Target, a transcriptional repressor from Opitutae: MIAATHSNHPIATVAAATPRTSPLQEARACIRQAKMRITKPRIAIIESLLQHKGPISIERIHHDVGAAVCDLVTVYRCLAAFETLNIVRRSYSHNGTCLYELSLGRDRHYHIVCKACGETERLDYSPVEGVERMLQDRGYTQISHVIEFFGVCAACQKTSSRAHGIKTGKSKRLIVATPSH

Starting antibody Fv, with the heavy chain (HC) and light chain (LC) each numbered sequentially: VH: EVQLVESGPALVKPTQTLTLTCSFSGFSLDTSGGGVSWIRQPPGKALEWLALIDYWDEEDYITYSSSLKTRLTISKDTSKSQVVLTMTNMDPVDTATYYCARVPPTEYDDELYFDLWGRGTLVTVSS VL: QPVLTQPPSASGTPGQRVTISCSGSSSNIGASDVSWYQQVPGTAPKLLIYGNNQRPSGVPDRFSGSKSATSASLAISGLQSEDEADYYCAAYDMDLNEDSVFGGGTKLTVL

Folding the sequences together gives this model.
Amino acid sequence: MIAATHSNHPIATVAAATPRTSPLQEARACIRQAKMRITKPRIAIIESLLQHKGPISIERIHHDVGAAVCDLVTVYRCLAAFETLNIVRRSYSHNGTCLYELSLGRDRHYHIVCKACGETERLDYSPVEGVERMLQDRGYTQISHVIEFFGVCAACQKTSSRAHGIKTGKSKRLIVATPSH
Amino acid sequence: EVQLVESGPALVKPTQTLTLTCSFSGFSLDTSGGGVSWIRQPPGKALEWLALIDYWDEEDYITYSSSLKTRLTISKDTSKSQVVLTMTNMDPVDTATYYCARVPPTEYDDELYFDLWGRGTLVTVSS
Amino acid sequence: QPVLTQPPSASGTPGQRVTISCSGSSSNIGASDVSWYQQVPGTAPKLLIYGNNQRPSGVPDRFSGSKSATSASLAISGLQSEDEADYYCAAYDMDLNEDSVFGGGTKLTVL
């Protein structure tokens, strides 16, 4: 009873203990449906995206994954494939930094980013619904888009107005939101 | 004891369909991450991977060589402990020894390797 | 031609150490574990190394493997006449539709 301890080790099959309904399980199914292999870098990238509530940069993903798992080029390649498969979605920060988040083919969420403080707010509104329906009526499928909003939030407007003296006498100091990283 | 044995015709005419059977014993294809692969070797040339069928999360997953995928079909029959490879439109350049090999269960697919090989079966494609 | 590049031949004398290289790219060796196979002429391949550097039961410890970036190496120390064979590296390639790929093989001659 000694010969097979290395070749059929149960630890490798314990990976199947991942819950089937979890976001990770769902991502694995999407990868397999696309005829792609379930590899250490691909899973580590998904896990990194799951740790964060909003979109993150490629550099943050690579930091979470670790250089021992793969190099930065491999992260780029994985994200490109995942984007084509609608596993992830790309967006941009105010300064043009490319950001990624899990989508798994689900409803799009749009954000507005404050140019001054960097705080991000989710929008419960689809700005492209009519355009997408029109394109579908014209026979297009697999429609995608990239949209990000940028502006100056109310808190930052009040700070700017106080600095210019526009609303003197009634202004109170506002709590400025901490910039996100 | 784990064994794999390839069987099929030794001679096939051009344009015919080749059917090869891998009969295995001593392991099961219902173990997560485990599978069978087909690899061929033309005389005096390098090994060339053809196909894989493995069992994961209670489903079979199949991958084919990108250059040959339109000609290949792999399937399994667990009740007979067999894996079958079908290759259409055979040509003299397909003359090779065809091997089946075991892929043991691994946590990730980038860890996969071929730990046990059949002895191979030579298939000659000639008129 | 083969996605993974190996020297077509290598040689050594009994007792010496020989290394066989396997050159690839970030899409294969850089993204995948490497395995090595020995094929004595007229026989099926036999697994020598998996997981870059792991030996299966029954393979002598004079066989060892290593991987660095996009290259892999098989080392055979204490070379013996029965080591005369063809040697193949293997990996998966994420850019070739997820194929498993083999090197072109290295014919080792024991002088």

All structures and binding effects described here were computed rather than measured, so however plausible, they remain predictions.

## Mutant 1: LC Y92->T

LC Y92, in CDR-L3, lay against target R37 and T39 and hydrogen-bonded to R42. Replacing it with threonine gave a predicted loss in binding, and the starting design remained the parent sequence. The mutant could not be placed reliably on the target. Threonine kept a hydroxyl but probably lacked the ring's reach and packing surface.

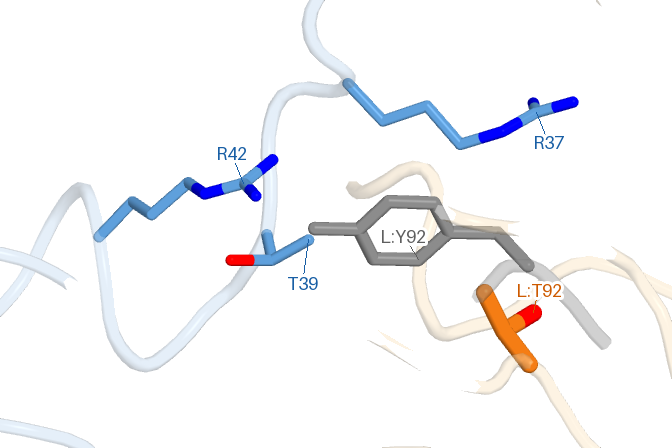
LC Y92->T near target R37, T39 and R42, with the old side chain in gray, the new one in orange and target residues in blue. In every panel, a dashed line is a polar contact in that particular model; the text counts only contacts that most of the models share.

## Mutant 2: LC D33->I

In CDR-L1, LC D33 formed a salt bridge with target K40. Predicted affinity was lower with isoleucine, and no dependable binding geometry emerged. The mutation likely left the lysine's positive charge facing a hydrocarbon that could not pair with it.

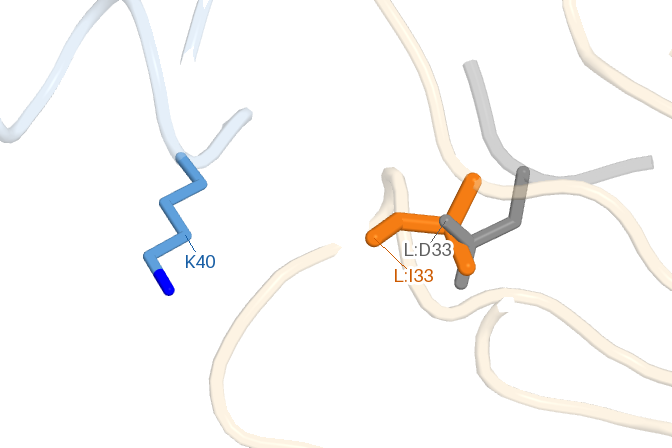
LC D33->I beside target K40.

## Mutant 3: HC P105->K/E107->T

Neither of these CDR-H3 residues touched the target consistently. Changing both left predicted binding about the same, and the parent sequence was kept. The new side chains also made no lasting contact. Elsewhere, HC D57 gained salt bridges to target R28 and R32 while HC D109 lost its bridge to R32, changes that may have offset each other.

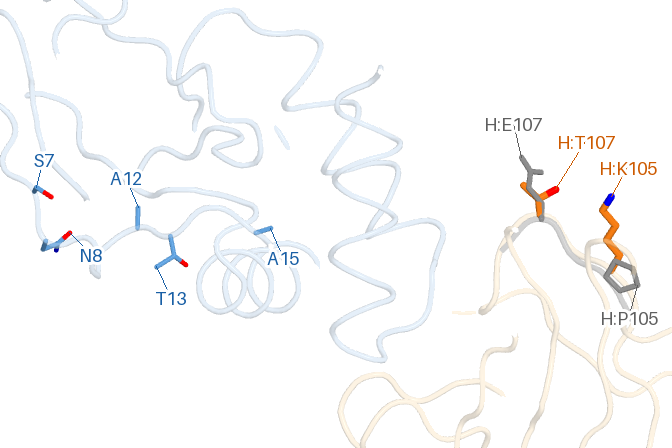
HC P105->K/E107->T with target S7, N8, A12, T13 and A15.

## Mutant 4: LC Y92->N

Asparagine replaced the tyrosine that contacted target R37, T39 and R42. This was predicted to diminish binding, and the arrangement of the complex became uncertain. An amide can form hydrogen bonds, but this short one presumably could not fill the space the ring had occupied.

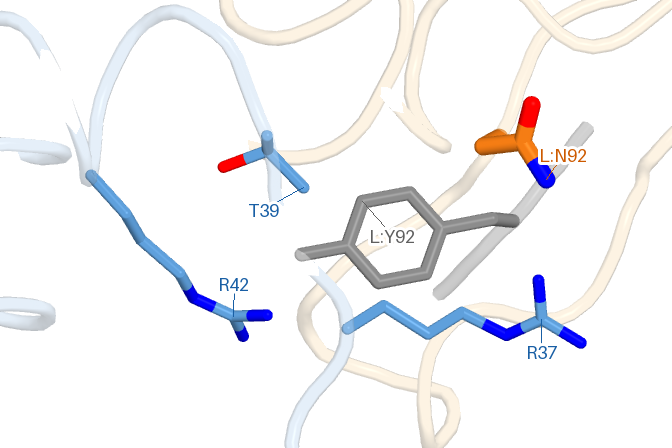
LC Y92->N with target R37, T39 and R42.

## Mutant 5: LC Y92->E

This mutation put a negative charge in place of the ring lying by target R37, T39 and R42. The result was a predicted loss, with no trustworthy model of the complex. Glutamate might have seemed a natural partner for two arginines, but charge apparently could not substitute for tyrosine's shape and packing.

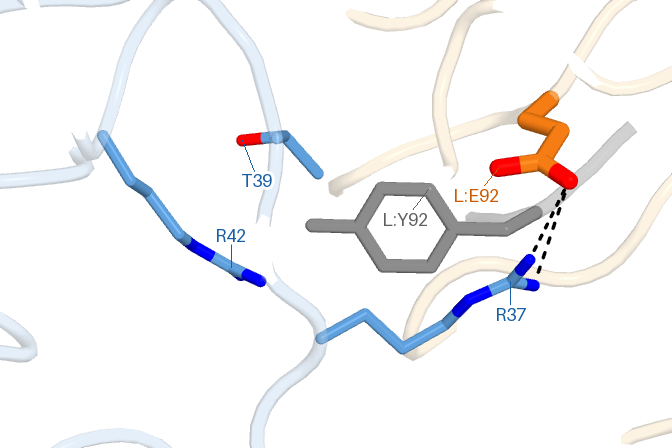
LC Y92->E with target R37, T39 and R42.

## Mutant 6: HC W56->D/LC S100->Y

HC W56, in CDR-H2, rested against target R32, and LC S100, in CDR-L3, hydrogen-bonded to R37. Together the mutations lowered predicted affinity and left the binding mode unresolved. Aspartate may have removed useful nonpolar contact, or tyrosine may have crowded R37, but the two effects could not be separated.

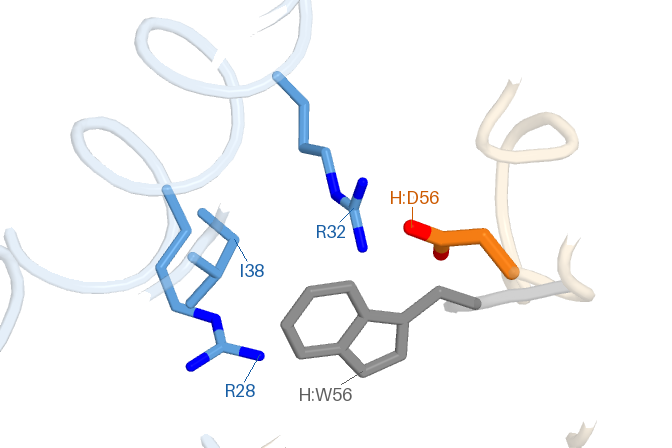
HC W56->D with target R28, R32 and I38, the mutant overlaid on the parent's pose.

## Mutant 7: HC W56->V

Here the tryptophan against target R32 was changed on its own. Valine made no appreciable difference to predicted binding and was not carried forward. The binder shifted, and the smaller side chain still touched R32. A modest hydrophobic group therefore seemed sufficient, perhaps by meeting the arginine's aliphatic stem.

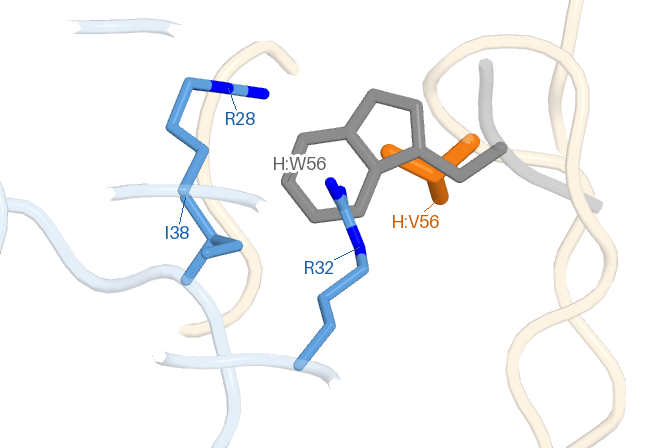
HC W56->V with target R28, R32 and I38.

## Mutant 8: LC D99->L

LC D99, in CDR-L3, only grazed target R37. With leucine, predicted affinity was essentially unchanged, so the parent sequence stood. The leucine had no persistent contact, but the binder repositioned. HC D54 and D109 gained salt bridges to R37 and LC M94 reached target P41, while LC E98 lost its packing with M36 and R37 and its hydrogen bond to the R37 backbone. These exchanges may have roughly balanced.

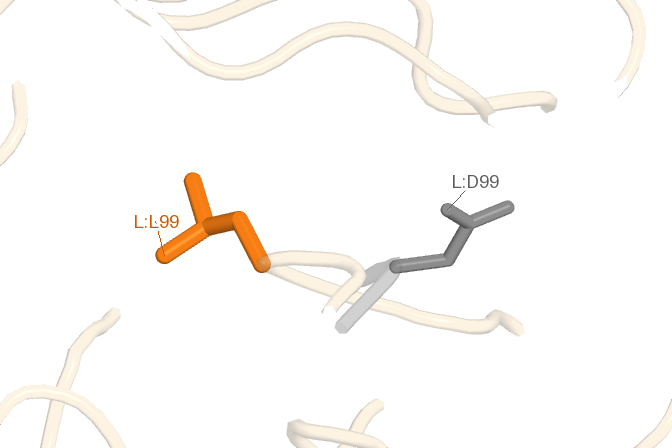
LC D99->L, with the old binder overlaid on the new pose and no target residue close enough to draw.

## Mutant 9: LC Y92->A/S100->M

Both CDR-L3 residues contacted target R37, the tyrosine by packing and the serine by a hydrogen bond, and the tyrosine also met T39 and R42. A predicted loss followed, and the mutant had no well-defined placement. Given the earlier substitutions at LC 92, removing the ring could have been enough to explain it. The effect of methionine remained unknown.

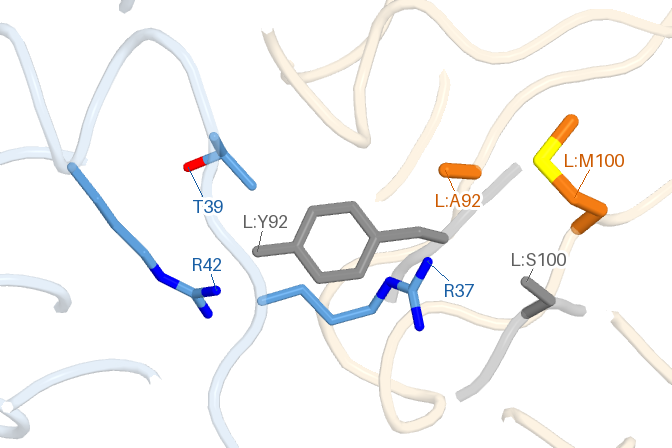
LC Y92->A/S100->M with target R37, T39 and R42.

## Mutant 10: HC D110->Y/LC S26->D

HC D110, in CDR-H3, sat against target T39 and K40 and hydrogen-bonded to the K40 backbone. LC S26, in CDR-L1, hydrogen-bonded to R77. The pair was predicted to diminish binding, and the modelled complex was unreliable. Tyrosine may have been too bulky for the close approach to the target backbone, although the LC mutation could also have been responsible.

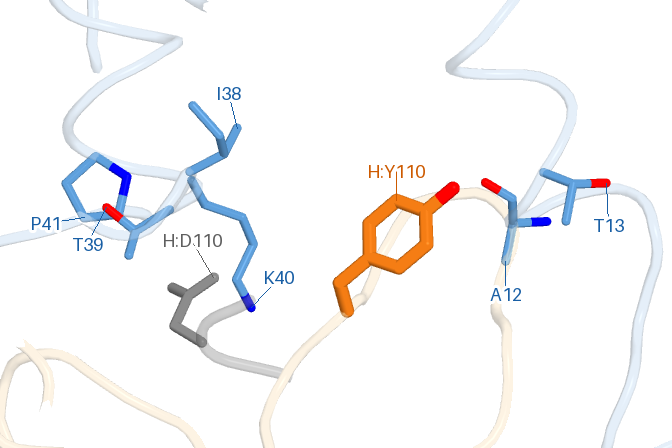
HC D110->Y with target A12, T13 and I38 through P41, the mutant overlaid on the parent's pose.

## Mutant 11: HC R102->G

HC R102, at the base of CDR-H3, had no regular partner on the target. Predicted binding held about level with glycine, and the mutation was set aside. Glycine made no contact either, although HC Y61 now touched target M36 and hydrogen-bonded to the backbones of M36 and R37. Why those additions brought no clear benefit was not evident.

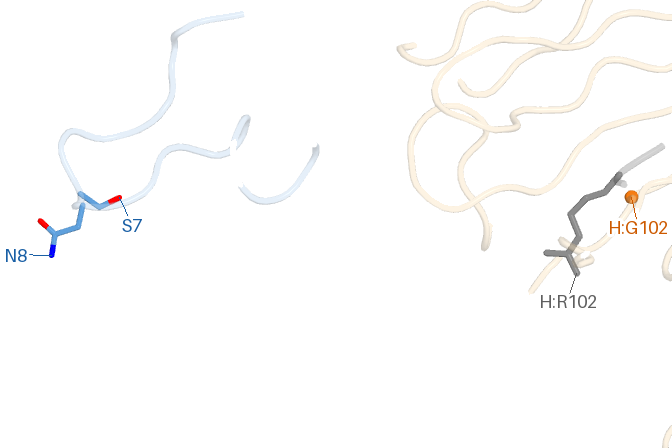
HC R102->G with target S7 and N8.

## Mutant 12: LC G30->Y

LC G30, in CDR-L1, made no sustained contact with the target. Tyrosine produced a predicted gain, and this mutant became the parent sequence. The new side chain lay against target C70 and D71 and hydrogen-bonded to the backbone of A67. The binder also shifted, and LC M94 picked up contact with R42. The likely benefit came from reaching an unused target loop with a residue that offered both a broad ring and a polar tip.

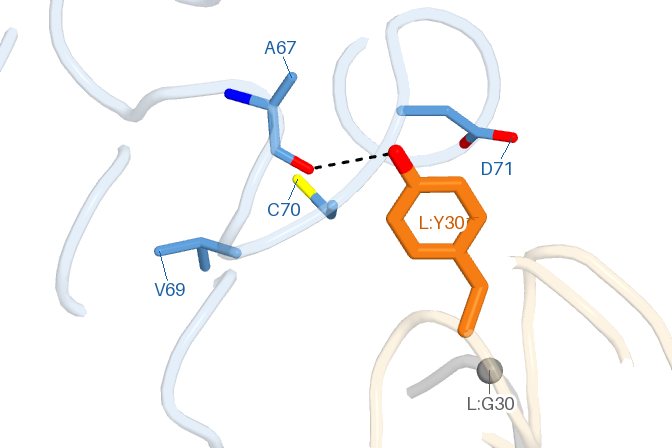
LC G30->Y with target A67, V69, C70 and D71.

## Mutant 13: HC D109->E

In the new parent sequence, HC D109 of CDR-H3 touched target N8, R37 and I38. It formed a salt bridge with R37 and hydrogen bonds to N8 and the I38 backbone, including a main-chain pairing with I38. Glutamate was predicted to boost binding and was carried forward.

In a shifted pose, E109 gave up N8 and the packing with I38, but kept the I38 hydrogen bonds and bridged to both R32 and R37. HC D57 also gained a salt bridge to target R28. The extra methylene probably let one carboxylate serve two arginines without disturbing the backbone pairing.

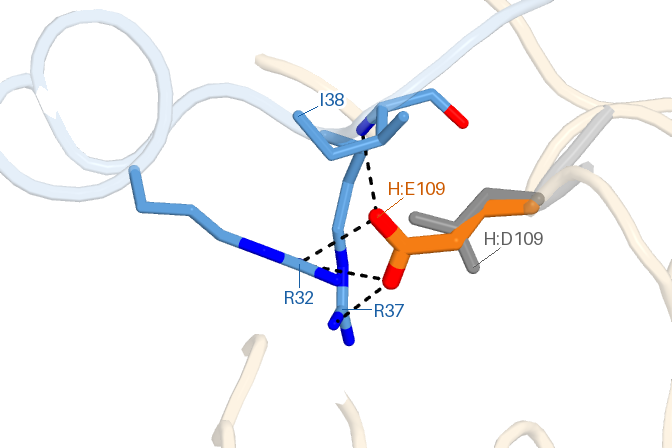
HC D109->E with target R32, R37 and I38, the old binder overlaid on the new pose.

## Mutant 14: HC G34->M/W56->I

HC G34, in CDR-H1, had no stable target contact, while HC W56 still leaned on target R32. Predicted affinity was higher for the double mutant, which became the parent sequence. Isoleucine kept the R32 contact, and methionine made no consistent contact. HC E109 now packed with target I38, while the bridge from HC D57 to R28 disappeared. The contacts did not clearly explain the gain, and neither mutation could be credited alone.

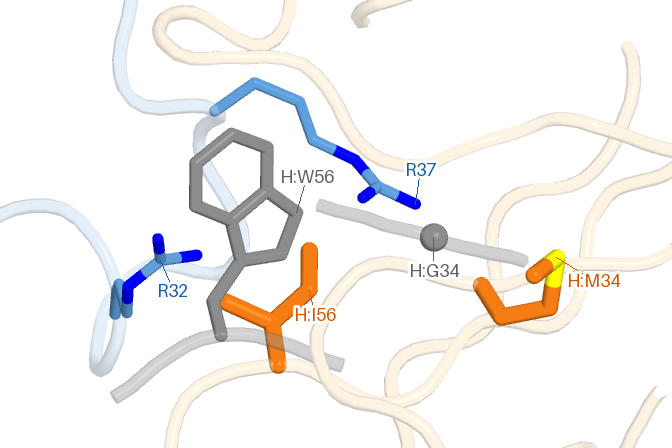
HC G34->M/W56->I with target R32 and R37.

## Mutant 15: LC E98->Y

LC E98, in CDR-L3, touched target M36, hydrogen-bonded to the R37 backbone and formed a salt bridge with R42. Tyrosine caused a large predicted loss and was discarded. It lay against R42 and hydrogen-bonded to it, but the salt bridge and the M36 and R37 contacts were gone. The binder moved, and LC M94 lost target P41 and R42. A neutral, bulky ring apparently could not replace a glutamate that held both the arginine and the preceding loop.

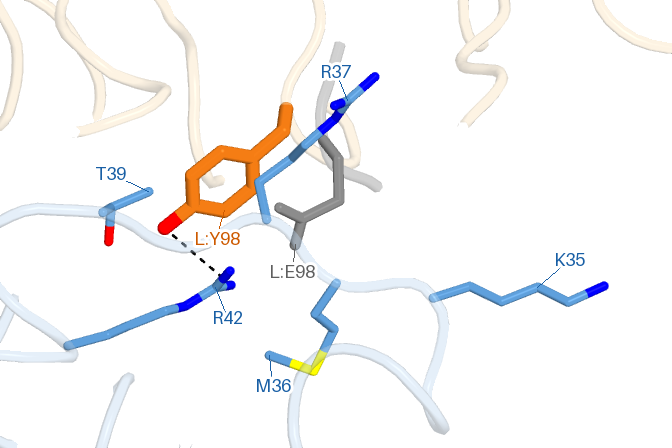
LC E98->Y with target K35, M36, R37, T39 and R42.

## Mutant 16: HC Y61->L/LC D95->I

HC Y61, in CDR-H2, lay alongside target R37, and LC D95, in CDR-L3, formed a salt bridge with R77. The two mutations had little net effect on predicted binding and were not kept. Leucine touched K35 as well as R37, isoleucine rested against R77, and LC M94 traded target T74 for C78. Nonpolar contact may have compensated for the missing salt bridge, though opposing effects of the two mutations were also possible.

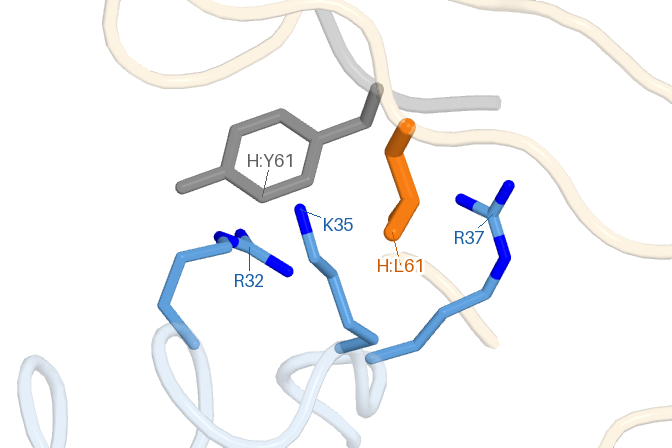
HC Y61->L with target R32, K35 and R37.

## Final design

The best design was mutant 14, carrying HC G34->M/W56->I/D109->E and LC G30->Y. Its interface was modelled with confidence, and its predicted affinity was far higher than that of the starting design.

Final sequence: VH: EVQLVESGPALVKPTQTLTLTCSFSGFSLDTSGMGVSWIRQPPGKALEWLALIDYIDEEDYITYSSSLKTRLTISKDTSKSQVVLTMTNMDPVDTATYYCARVPPTEYEDELYFDLWGRGTLVTVSS VL: QPVLTQPPSASGTPGQRVTISCSGSSSNIYASDVSWYQQVPGTAPKLLIYGNNQRPSGVPDRFSGSKSATSASLAISGLQSEDEADYYCAAYDMDLNEDSVFGGGTKLTVL

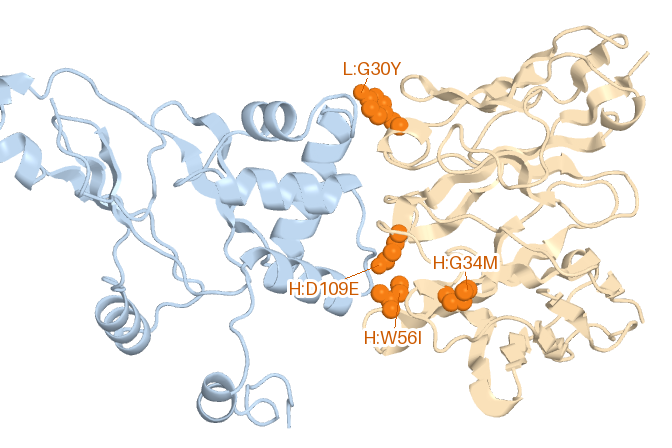
The whole final complex, with the target in pale blue, the binder in pale orange and side chains that differ from the start as orange spheres.

## What the predictions favored

The predictions favored acidic side chains facing the target's basic stretch from R32 to R42. HC E109 paired with R32 and R37 and bonded to the I38 backbone, with HC D54 and D57 adding salt bridges to R37 and R32, respectively. LC D33 paired with K40, LC E98 paired with R42, and HC D110 bonded to the K40 backbone.

Packing was favored alongside charge, with tyrosine at LC 92 against target R37 and T39 and at LC 30 against the A67 to D71 loop. HC 56 accepted tryptophan, valine or isoleucine against R32. HC Y108 and LC M94 added contact around target T39 to I43, though neither was varied.

The clearest things to avoid were smaller polar or acidic residues at LC 92 and the replacement of LC D33 or E98 with a hydrophobic or aromatic residue. Changes at HC D110 and LC S26 or S100 called for caution, having appeared only in double mutants with predicted losses. HC 61, 102, 105 and 107 and LC 95 and 99 tolerated the substitutions tried, but offered no clear predicted gain.